Side-chain variation in a minibinder against a YxiE-like universal stress protein

The target, a YxiE-like universal stress protein from Neoheterodontei, is represented by this sequence: MAKEGQRRILIAIDGSESAEYAFDWYIHNMKQPNDYVYGITVPEYSFAGITVGPMADPQALQDEFMSQHKVVEKLCADYTAKLRSAGVKGQVDEYSGNKPGETIVEQAEKLNADHVIMGTRGLTGMKKFFLGSVSNYVVQNCGVPVSVIPKKEQK

The starting design is a 66-residue minibinder: SKKKKYAVVPVVLYKNGLPTFEPIYIEKSKLKKSLKELQKKKKEIDKKYPEVKNFYIIPVGEVEKN

A model of the two together, with the target as the first chain:
């Protein structure tokens, strides 16, 4: 948890290259000595890859959820290691919520974030639009400054 | 009208144990209300039960019903 007087930075993370670029950009261009980073990810678990009839197989549900959860745990661990390697105080956690954008805005309020940092796009990266749906929602609804970091796309 | 059911799987992830799964089958006409009640329960669990790491509400979709 952040201490009194620390600047509280929330960084949205989802395993995409866009999110990684935004995180690295913060580390190299924006961080300050009294920062505390809250890295958050809002995973969207799915059972679409298995048969879920009226009598769902408990073992199949457990195996599928645990497989997806291990990916999320590794993502959090990898970003925690990035914070430690950069000498930045903070924590990286997963949050469950209905929509990622709403969850990010809610957590920015609950954590008393001073600044929110995110990439332009999520995992799919729809190049037709500058902002993905999540970043667009956060920019429009967040009550604190939001930096959306575009990944360089050149010839 | 047909009584279509939607499968939703609440998942309780514990800090020191295997997750529990309680599939529920909800009539389409009651889906929005049931999801709102699950979200309210999630908020209570997030605050009241330190042994729970996370509570997930995983929608599956329509299922065949007799």
């Amino acid at each position: 948890m952040a201490k009194e007087g620390q600047r509280r930075i929330l960084i949205a993370i989802d395993g995409s290259e866009s999110a990684e670029y935004a995180f690295d950009w913060y580390i190299h261009n924006m961080k300050q000595p009294n920062d505390y980073v809250y890295g958050i990810t809002v995973p969207e678990y799915s059972f679409a890859g298995i048969t879920v009839g009226p009598m769902a197989d408990p073992q199949a549900l457990q195996d599928e959820f645990m497989s997806q959860h291990k990916v999320v745990e590794k993502l959090c661990a990898d970003y925690t290691a990035k914070l430690r390697s950069a000498g930045v105080k903070g924590q990286v956690d997963e949050y469950s919520g209905n929509k990622p954008g709403e969850t990010i805005v809610e957590q920015a309020e609950k954590l008393n974030a001073d600044h929110v940092i995110m990439g332009t796009r999520g995992l799919t990266g729809m190049k037709k639009f500058f902002l993905g749906s999540v970043s667009n929602y956060v920019v429009q609804n967040c009550g604190v400054p939001v930096s959306v970091i575009p990944k360089k796309e050149q010839k | 009208s047909k009584k279509k059911k939607y499968a939703v799987v609440p998942v309780v992830l514990y800090k020191n144990g295997l997750p529990t799964f309680e599939p529920i089958y909800i009539e389409k006409s009651k889906l929005k209300k049931s999801l709102k009640e699950l979200q309210k329960k999630k908020k209570e669990i997030d605050k009241k039960y330190p042994e729970v790491k996370n509570f997930y509400i995983i929608p599956v979709g329509e299922v065949e019903k007799n």

The site brings together a target loop bearing Y45, F47 and V52, a helical surface running from L61 through F65 to H69, and a more polar stretch from D93 to N98. All structures and outcomes are computed, with effects on binding inferred from models of the complex rather than measured. Each round makes one or more swaps in the parent sequence, meaning the best binder so far.

Round 1 combines F21N, N54H and Y56V, and predicted affinity falls sharply. In the parent, F21 rests against target F47, L61, Q62 and F65, while Y56 lies against target Y45, F65 and S96 and hydrogen bonds to E94. Binder N54 makes only marginal contact. The variant cannot be placed reliably, plausibly because two aromatic rings are gone, and it is set aside.

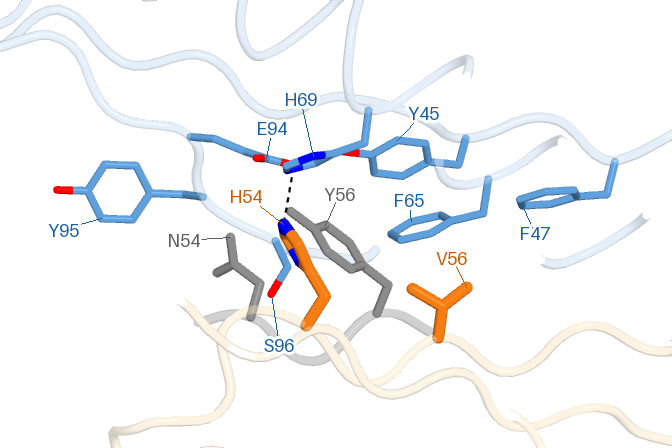
Y56V and N54H near target Y45, F65, E94 and S96, with old side chains in gray, new ones in orange and target residues in blue. Only one of the repeated predictions is pictured each time, with dashes for its possible hydrogen bonds; the text follows the consensus of the predictions, so the two can differ.

Round 2 pairs Y56M with E64M and is predicted to impair binding severely. Binder E64 only grazes target P54, so suspicion falls on the tyrosine: methionine is hydrophobic, but has neither a flat ring for target Y45 and F65 nor a hydroxyl for E94. There is no dependable model of this complex to check the idea against.

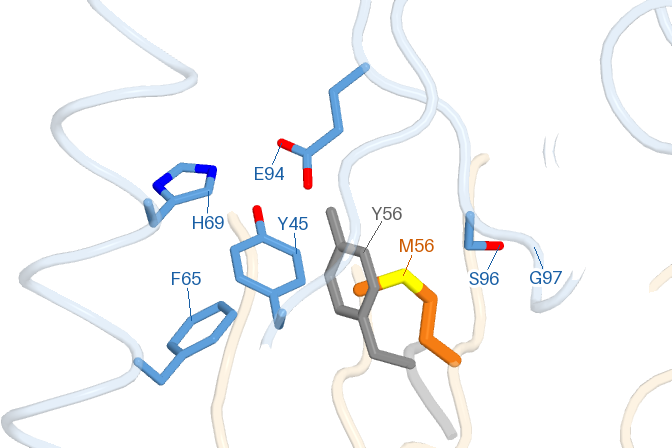
Y56M beside target Y45, F65, E94 and S96.

In round 3, Q39R and V60A are introduced, and predicted affinity rises substantially. On the binder's helix, arginine lies against target N98, which glutamine scarcely reaches. Alanine keeps the valine's contacts with target F47 and V52, while binder P59 gains a backbone hydrogen bond to target F47 and Y56 adds contact with target E94. A smaller residue at 60 may let the strand settle closer, though either swap could be responsible. Both pass into the parent sequence.

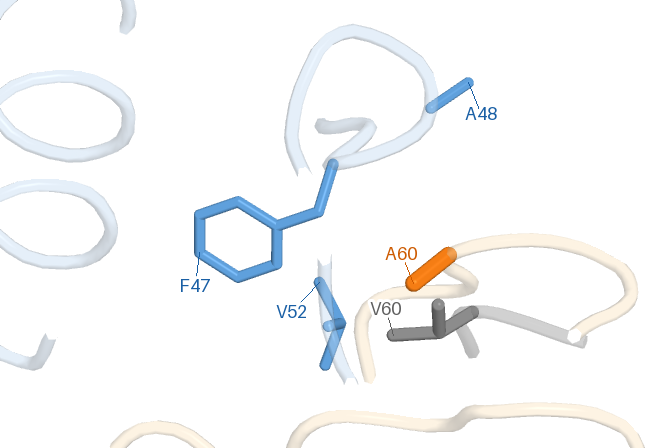
V60A beside target F47, A48 and V52.

Round 4 makes R39L, Y56N and I58Q, which are expected to hurt considerably. Parent I58 nestles among target Y45, S46, F47 and F65, sharing an aromatic patch with binder Y56. Polar amides probably cover that patch poorly, and the arginine next to target N98 is removed as well. The variant's position on the target is uncertain.

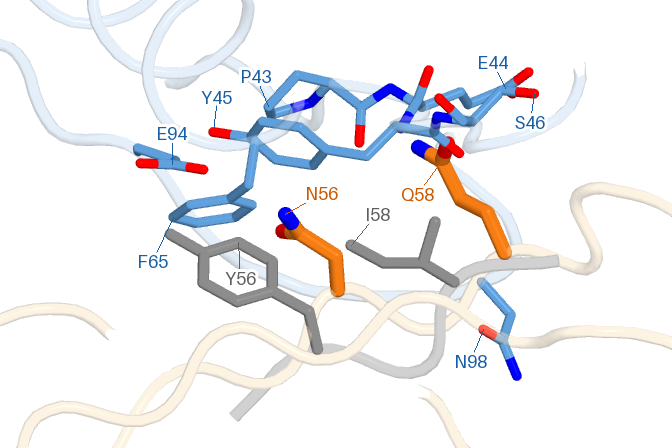
Y56N and I58Q, overlaid on the parent's pose, near target Y45, S46, F65 and E94.

With Y25M alone, in round 5, the binder is predicted to bind far more weakly. The tyrosine sits against target G53 and hydrogen bonds to its backbone. Glycine leaves the main chain accessible to a ring with a polar tip, and losing that pairing may be why no convincing complex emerges with methionine.

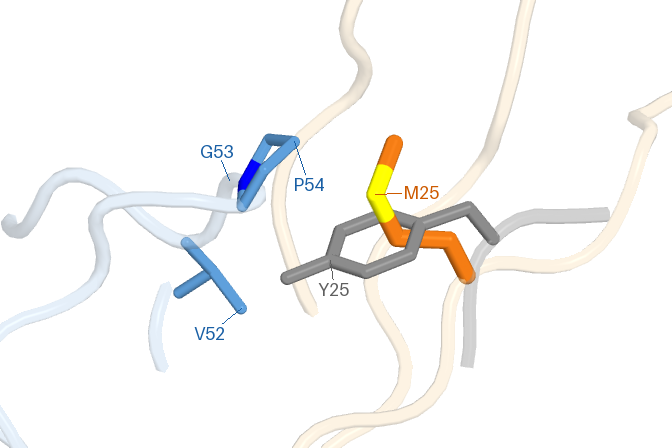
Y25M, overlaid on the parent's pose, beside target V52, G53 and P54.

Round 6 applies R39Q, D46E and F55V, a set predicted to improve binding. Glutamate, one carbon longer than aspartate, hydrogen bonds to target S96 where there was no steady contact. Valine preserves the bond from position 55 to the same serine, since it comes from the backbone. Binder K53 gains a salt bridge to target D93, N54 a bond to the backbone of target E94, and Y56 a contact with target P43. Some interactions fade, including the P59 backbone bond and most of the contact with target N98. Credit cannot be divided, and all three swaps are carried forward.

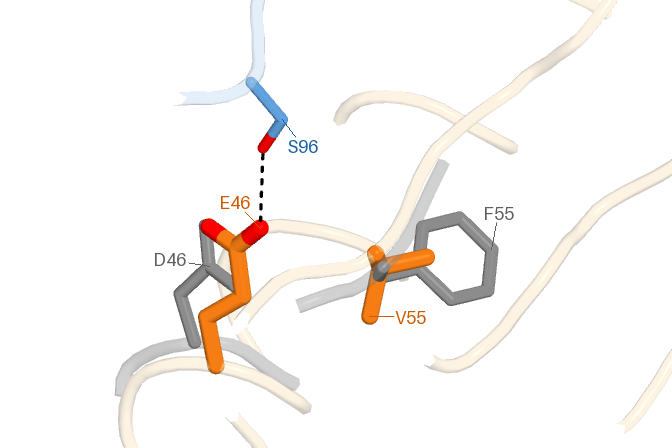
F55V and D46E around target S96.

Round 7 brings V11S, I58A and V63M, and predicted affinity falls steeply. Binder V11 and I58 both touch target F47 and F65 in the parent, whereas V63 only brushes target V52. Serine and alanine would supply much less hydrophobic surface to the two rings, a likely explanation, although the new contacts cannot be modelled with confidence.

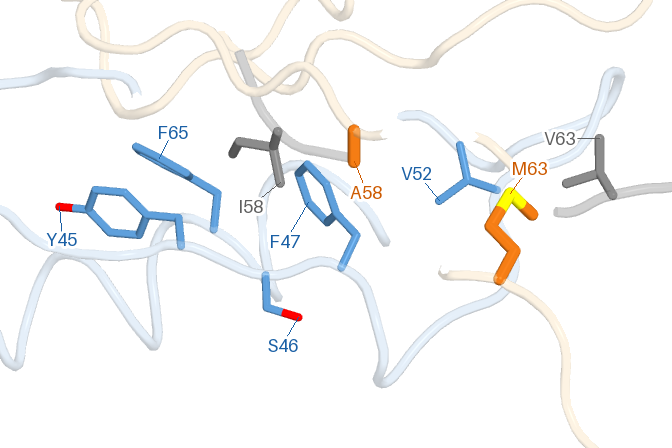
I58A and V63M, overlaid on the parent's pose, near target Y45, F47, V52 and F65.

The round 8 swaps, E46L and I58E, are expected to hurt badly. Leucine cannot reproduce the side-chain hydrogen bond to target S96, and glutamate would bring a charge among target Y45, F47 and F65. Burying an unpaired charge is costly, which may account for the lack of a reliable bound model.

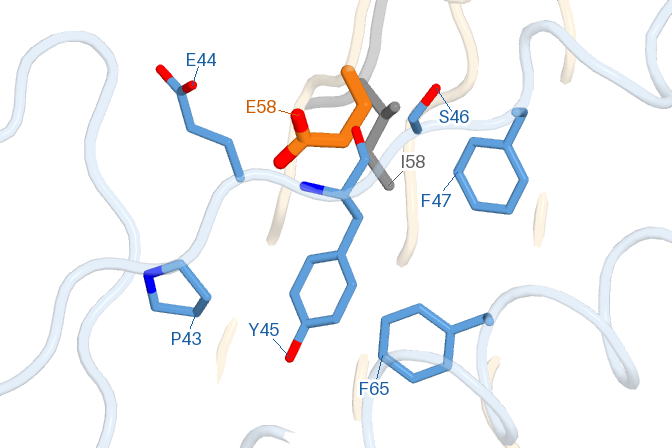
I58E among target Y45, S46, F47 and F65.

Round 9 tests V9I, F21W and N66I, and the variant is predicted to bind more weakly. Binder I9 adds target V52 to its contact with F47, but I66 largely loses touch with target P54. Tryptophan keeps target L61 and Q62 and reaches P58 while giving up F47 and F65, and binder P23 parts from target L61. The larger ring may fit awkwardly against the helix. The parent is retained.

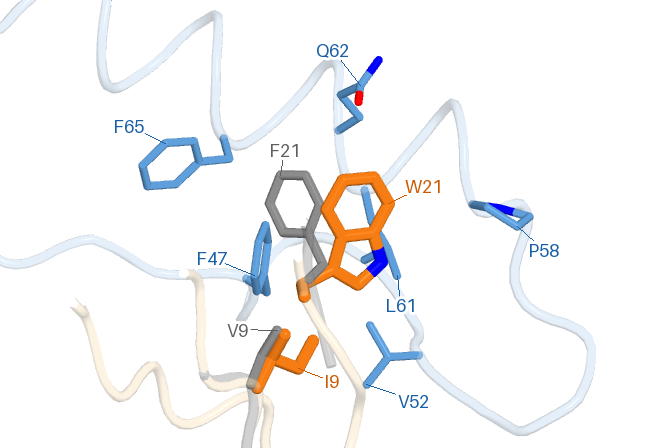
F21W and V9I near target F47, V52, P58, L61 and Q62.

Round 10 makes the single swap F21V, and predicted affinity rises. Valine also gives up target F47 and F65 while keeping L61 and Q62, but now the nearby binder P19 meets target Q62 and hydrogen bonds to it through its backbone. A compact side chain may let this loop approach the helix, outweighing both the ring contacts and a lost bond from N54 to target E94. V21 joins the parent sequence.

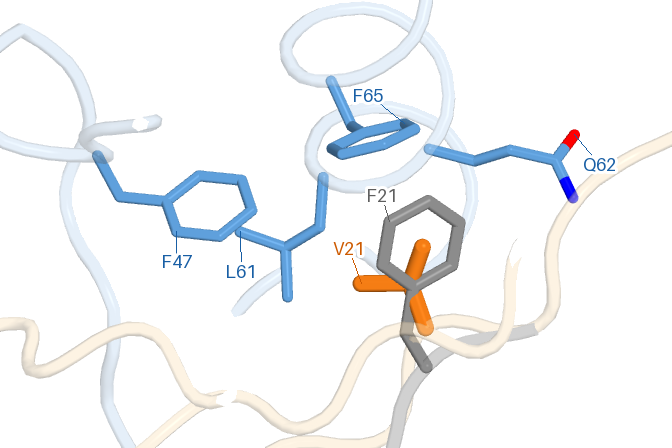
F21V beside target F47, L61, Q62 and F65.

In round 11, L18N, V55N and I58M are predicted to impair binding greatly. Parent L18 leans on target Q62, and V55 bonds to target S96 through backbone atoms that asparagine also has. Flexible methionine may fill the aromatic patch less snugly than branched isoleucine, but without a trustworthy placement the cause stays open.

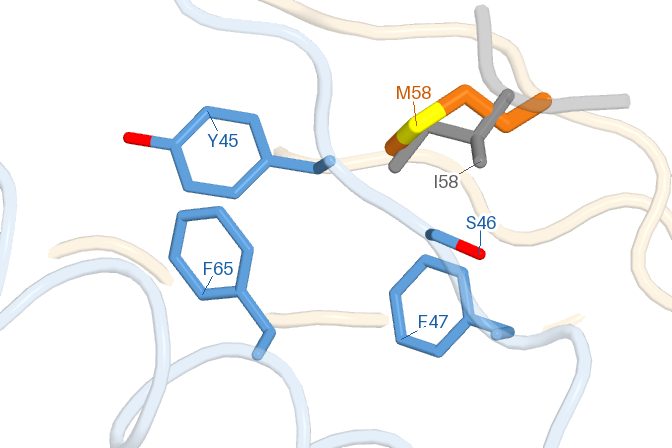
I58M among target Y45, S46, F47 and F65.

Round 12 combines N54S, I58M and A60I, giving a binder predicted to bind much more weakly. Serine loosens the contact with target S96, methionine keeps the partners of I58, and isoleucine at 60 touches target F47 as well as V52. Elsewhere, binder L18 leaves target Q62, while new contacts form with target A56 and L61. This rearrangement suggests that the altered strand shifts the binder, though the contacts alone do not explain so large a loss.

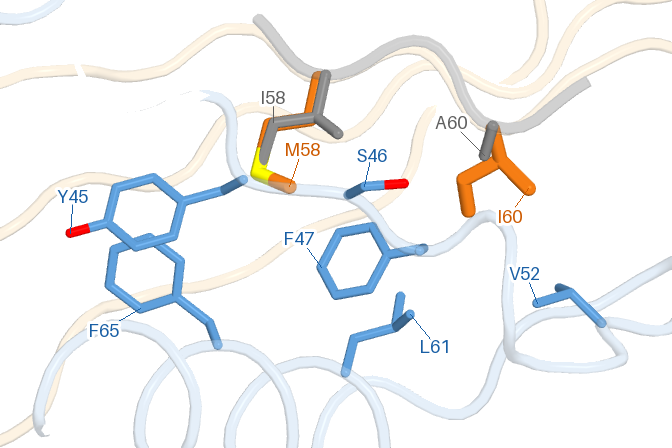
I58M and A60I near target Y45, F47, V52 and F65.

With L13N, V21Y and N54K in round 13, predicted affinity falls a long way. In the parent these positions meet target H69, the L61 and Q62 pair, and S96, respectively. Asparagine may cover the histidine poorly and tyrosine may crowd the helix, but the variant has no well-defined bound arrangement in which to see either effect.

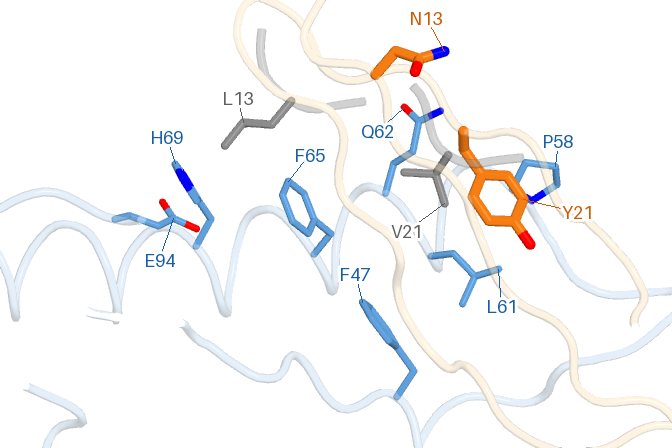
V21Y and L13N near target L61, Q62, F65 and H69.

Round 14 tries Q39E, which leaves predicted affinity about level. Glutamate hydrogen bonds to target N98, and binder Y25 and N54 gain bonds to the target backbone at V52 and E94. Such bonds may do little more than replace those made with water. The parent keeps Q39.

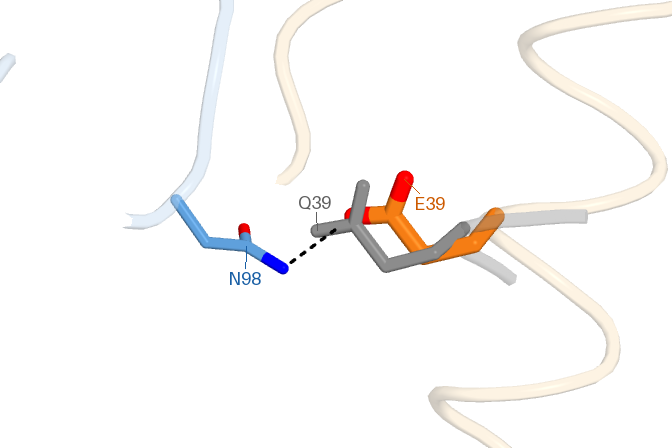
Q39E beside target N98.

Round 15 pairs I58N with K65I and is expected to hurt severely. Binder K65 hardly reaches target P54, so the likelier cause is a short polar amide facing target Y45, F47 and F65. The modelled complex is too uncertain to show new contacts.

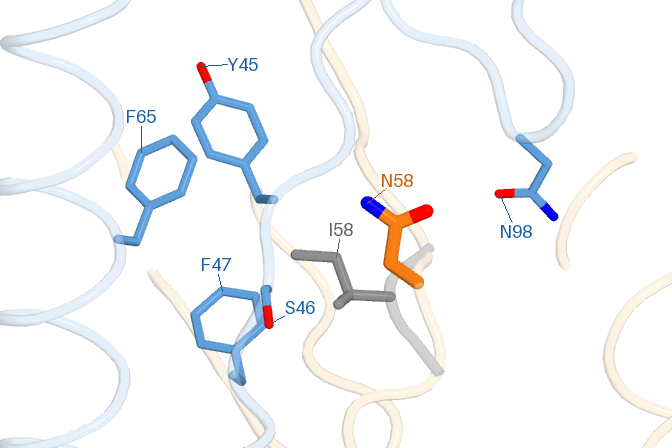
I58N among target Y45, S46, F47 and F65.

In round 16, L18R, N54R and Y56S are predicted to impair binding heavily. Both arginines find partners: R18 hydrogen bonds to target Q62 and forms a salt bridge with D63, and R54 forms one with target E94. Serine, however, loses the tyrosine's contacts with target P43, Y45, F65 and E94, and the links from binder E46 and K53 to target S96 and D93 disappear. New surface charge pairs apparently cannot make up for the missing ring.

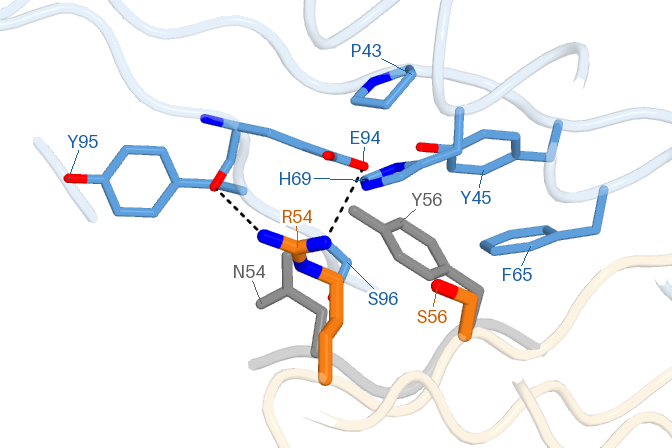
Y56S and N54R near target P43, Y45, F65, E94 and S96.

Round 17 introduces Y56H and I58V, and predicted affinity falls. Histidine retains the hydrogen bond to target E94 and the contacts with Y45, F65 and S96, but misses P43. Valine stays against the target loop and no longer reaches F65. Each keeps much of the original chemistry in a smaller side chain, which may explain why the loss is milder than in other rounds involving these positions.

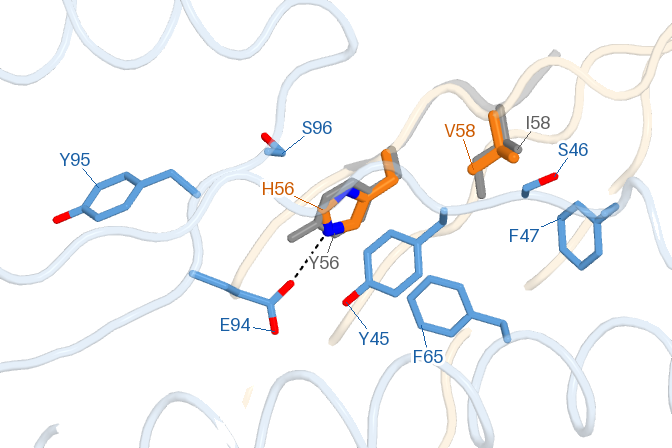
Y56H and I58V near target Y45, F47, F65 and E94.

The round 18 swap, Q39T, is expected to make little difference. Threonine gives up a faint contact with target N98, while binder N54 regains its bond to the backbone of target E94. Position 39 appears to contribute little in this parent, and the swap is not kept.

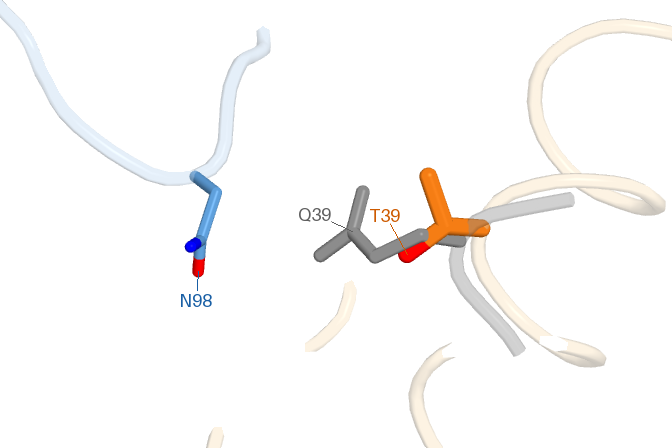
Q39T beside target N98.

Round 19 makes K65L, and predicted binding is essentially unchanged. Leucine settles against target P54, which lysine only skims, but this contact is probably too peripheral to matter. The parent sequence stands.

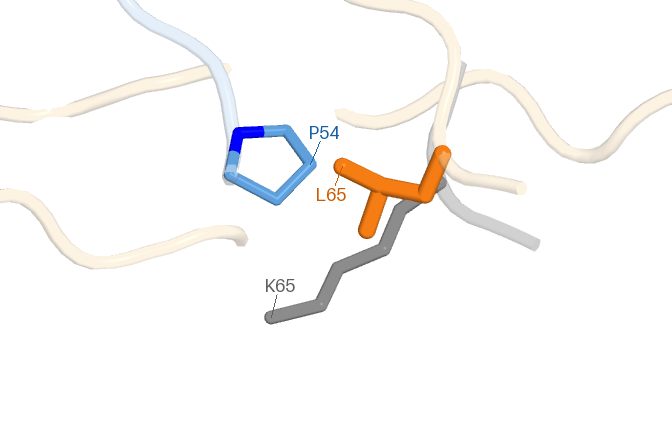
K65L beside target P54.

The best design overall is that of round 10, which differs from the start by F21V, D46E, F55V and V60A and is predicted to bind far more tightly, in a confidently modelled complex. Its sequence is: SKKKKYAVVPVVLYKNGLPTVEPIYIEKSKLKKSLKELQKKKKEIEKKYPEVKNVYIIPAGEVEKN

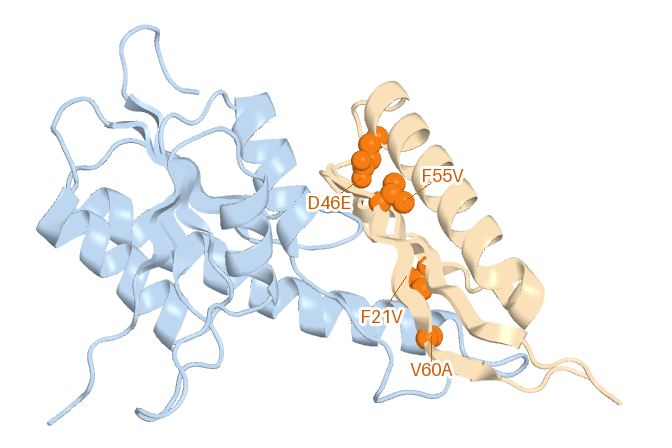
The final complex, with the target in pale blue, the binder in pale orange and side chains that differ from the start as orange spheres.

Against this target, the predictions favor a close hydrophobic fit over Y45, F47 and F65, bordered by hydrogen bonds. Binder Y56 and I58 appear to carry the centre, supported by V9 and V11, with L13 against target H69. Position 56 is best served by a ring that can also bond to target E94, and position 58 by a branched aliphatic side chain long enough to reach target F65. Every variant altering either is predicted to bind more weakly, although each carries other swaps too. The case for tyrosine at 25, against the backbone of target G53, is more direct because it rests on a single swap.

Around this centre, the predictions favor compact residues: valine at 21 and, less certainly, alanine at 60. They also favor a polar edge in which binder K42, E46 and the backbone of V55 bond to target S96 and K53 pairs with target D93. Positions 39 and 65 tolerate the single swaps tried. The changes to avoid are polar or shortened side chains at 58, loss of the tyrosine at 25 or 56, and probably added bulk at 21 or 60. Extra contacts at the rim are not expected to compensate for a poorer fit on the aromatic patch.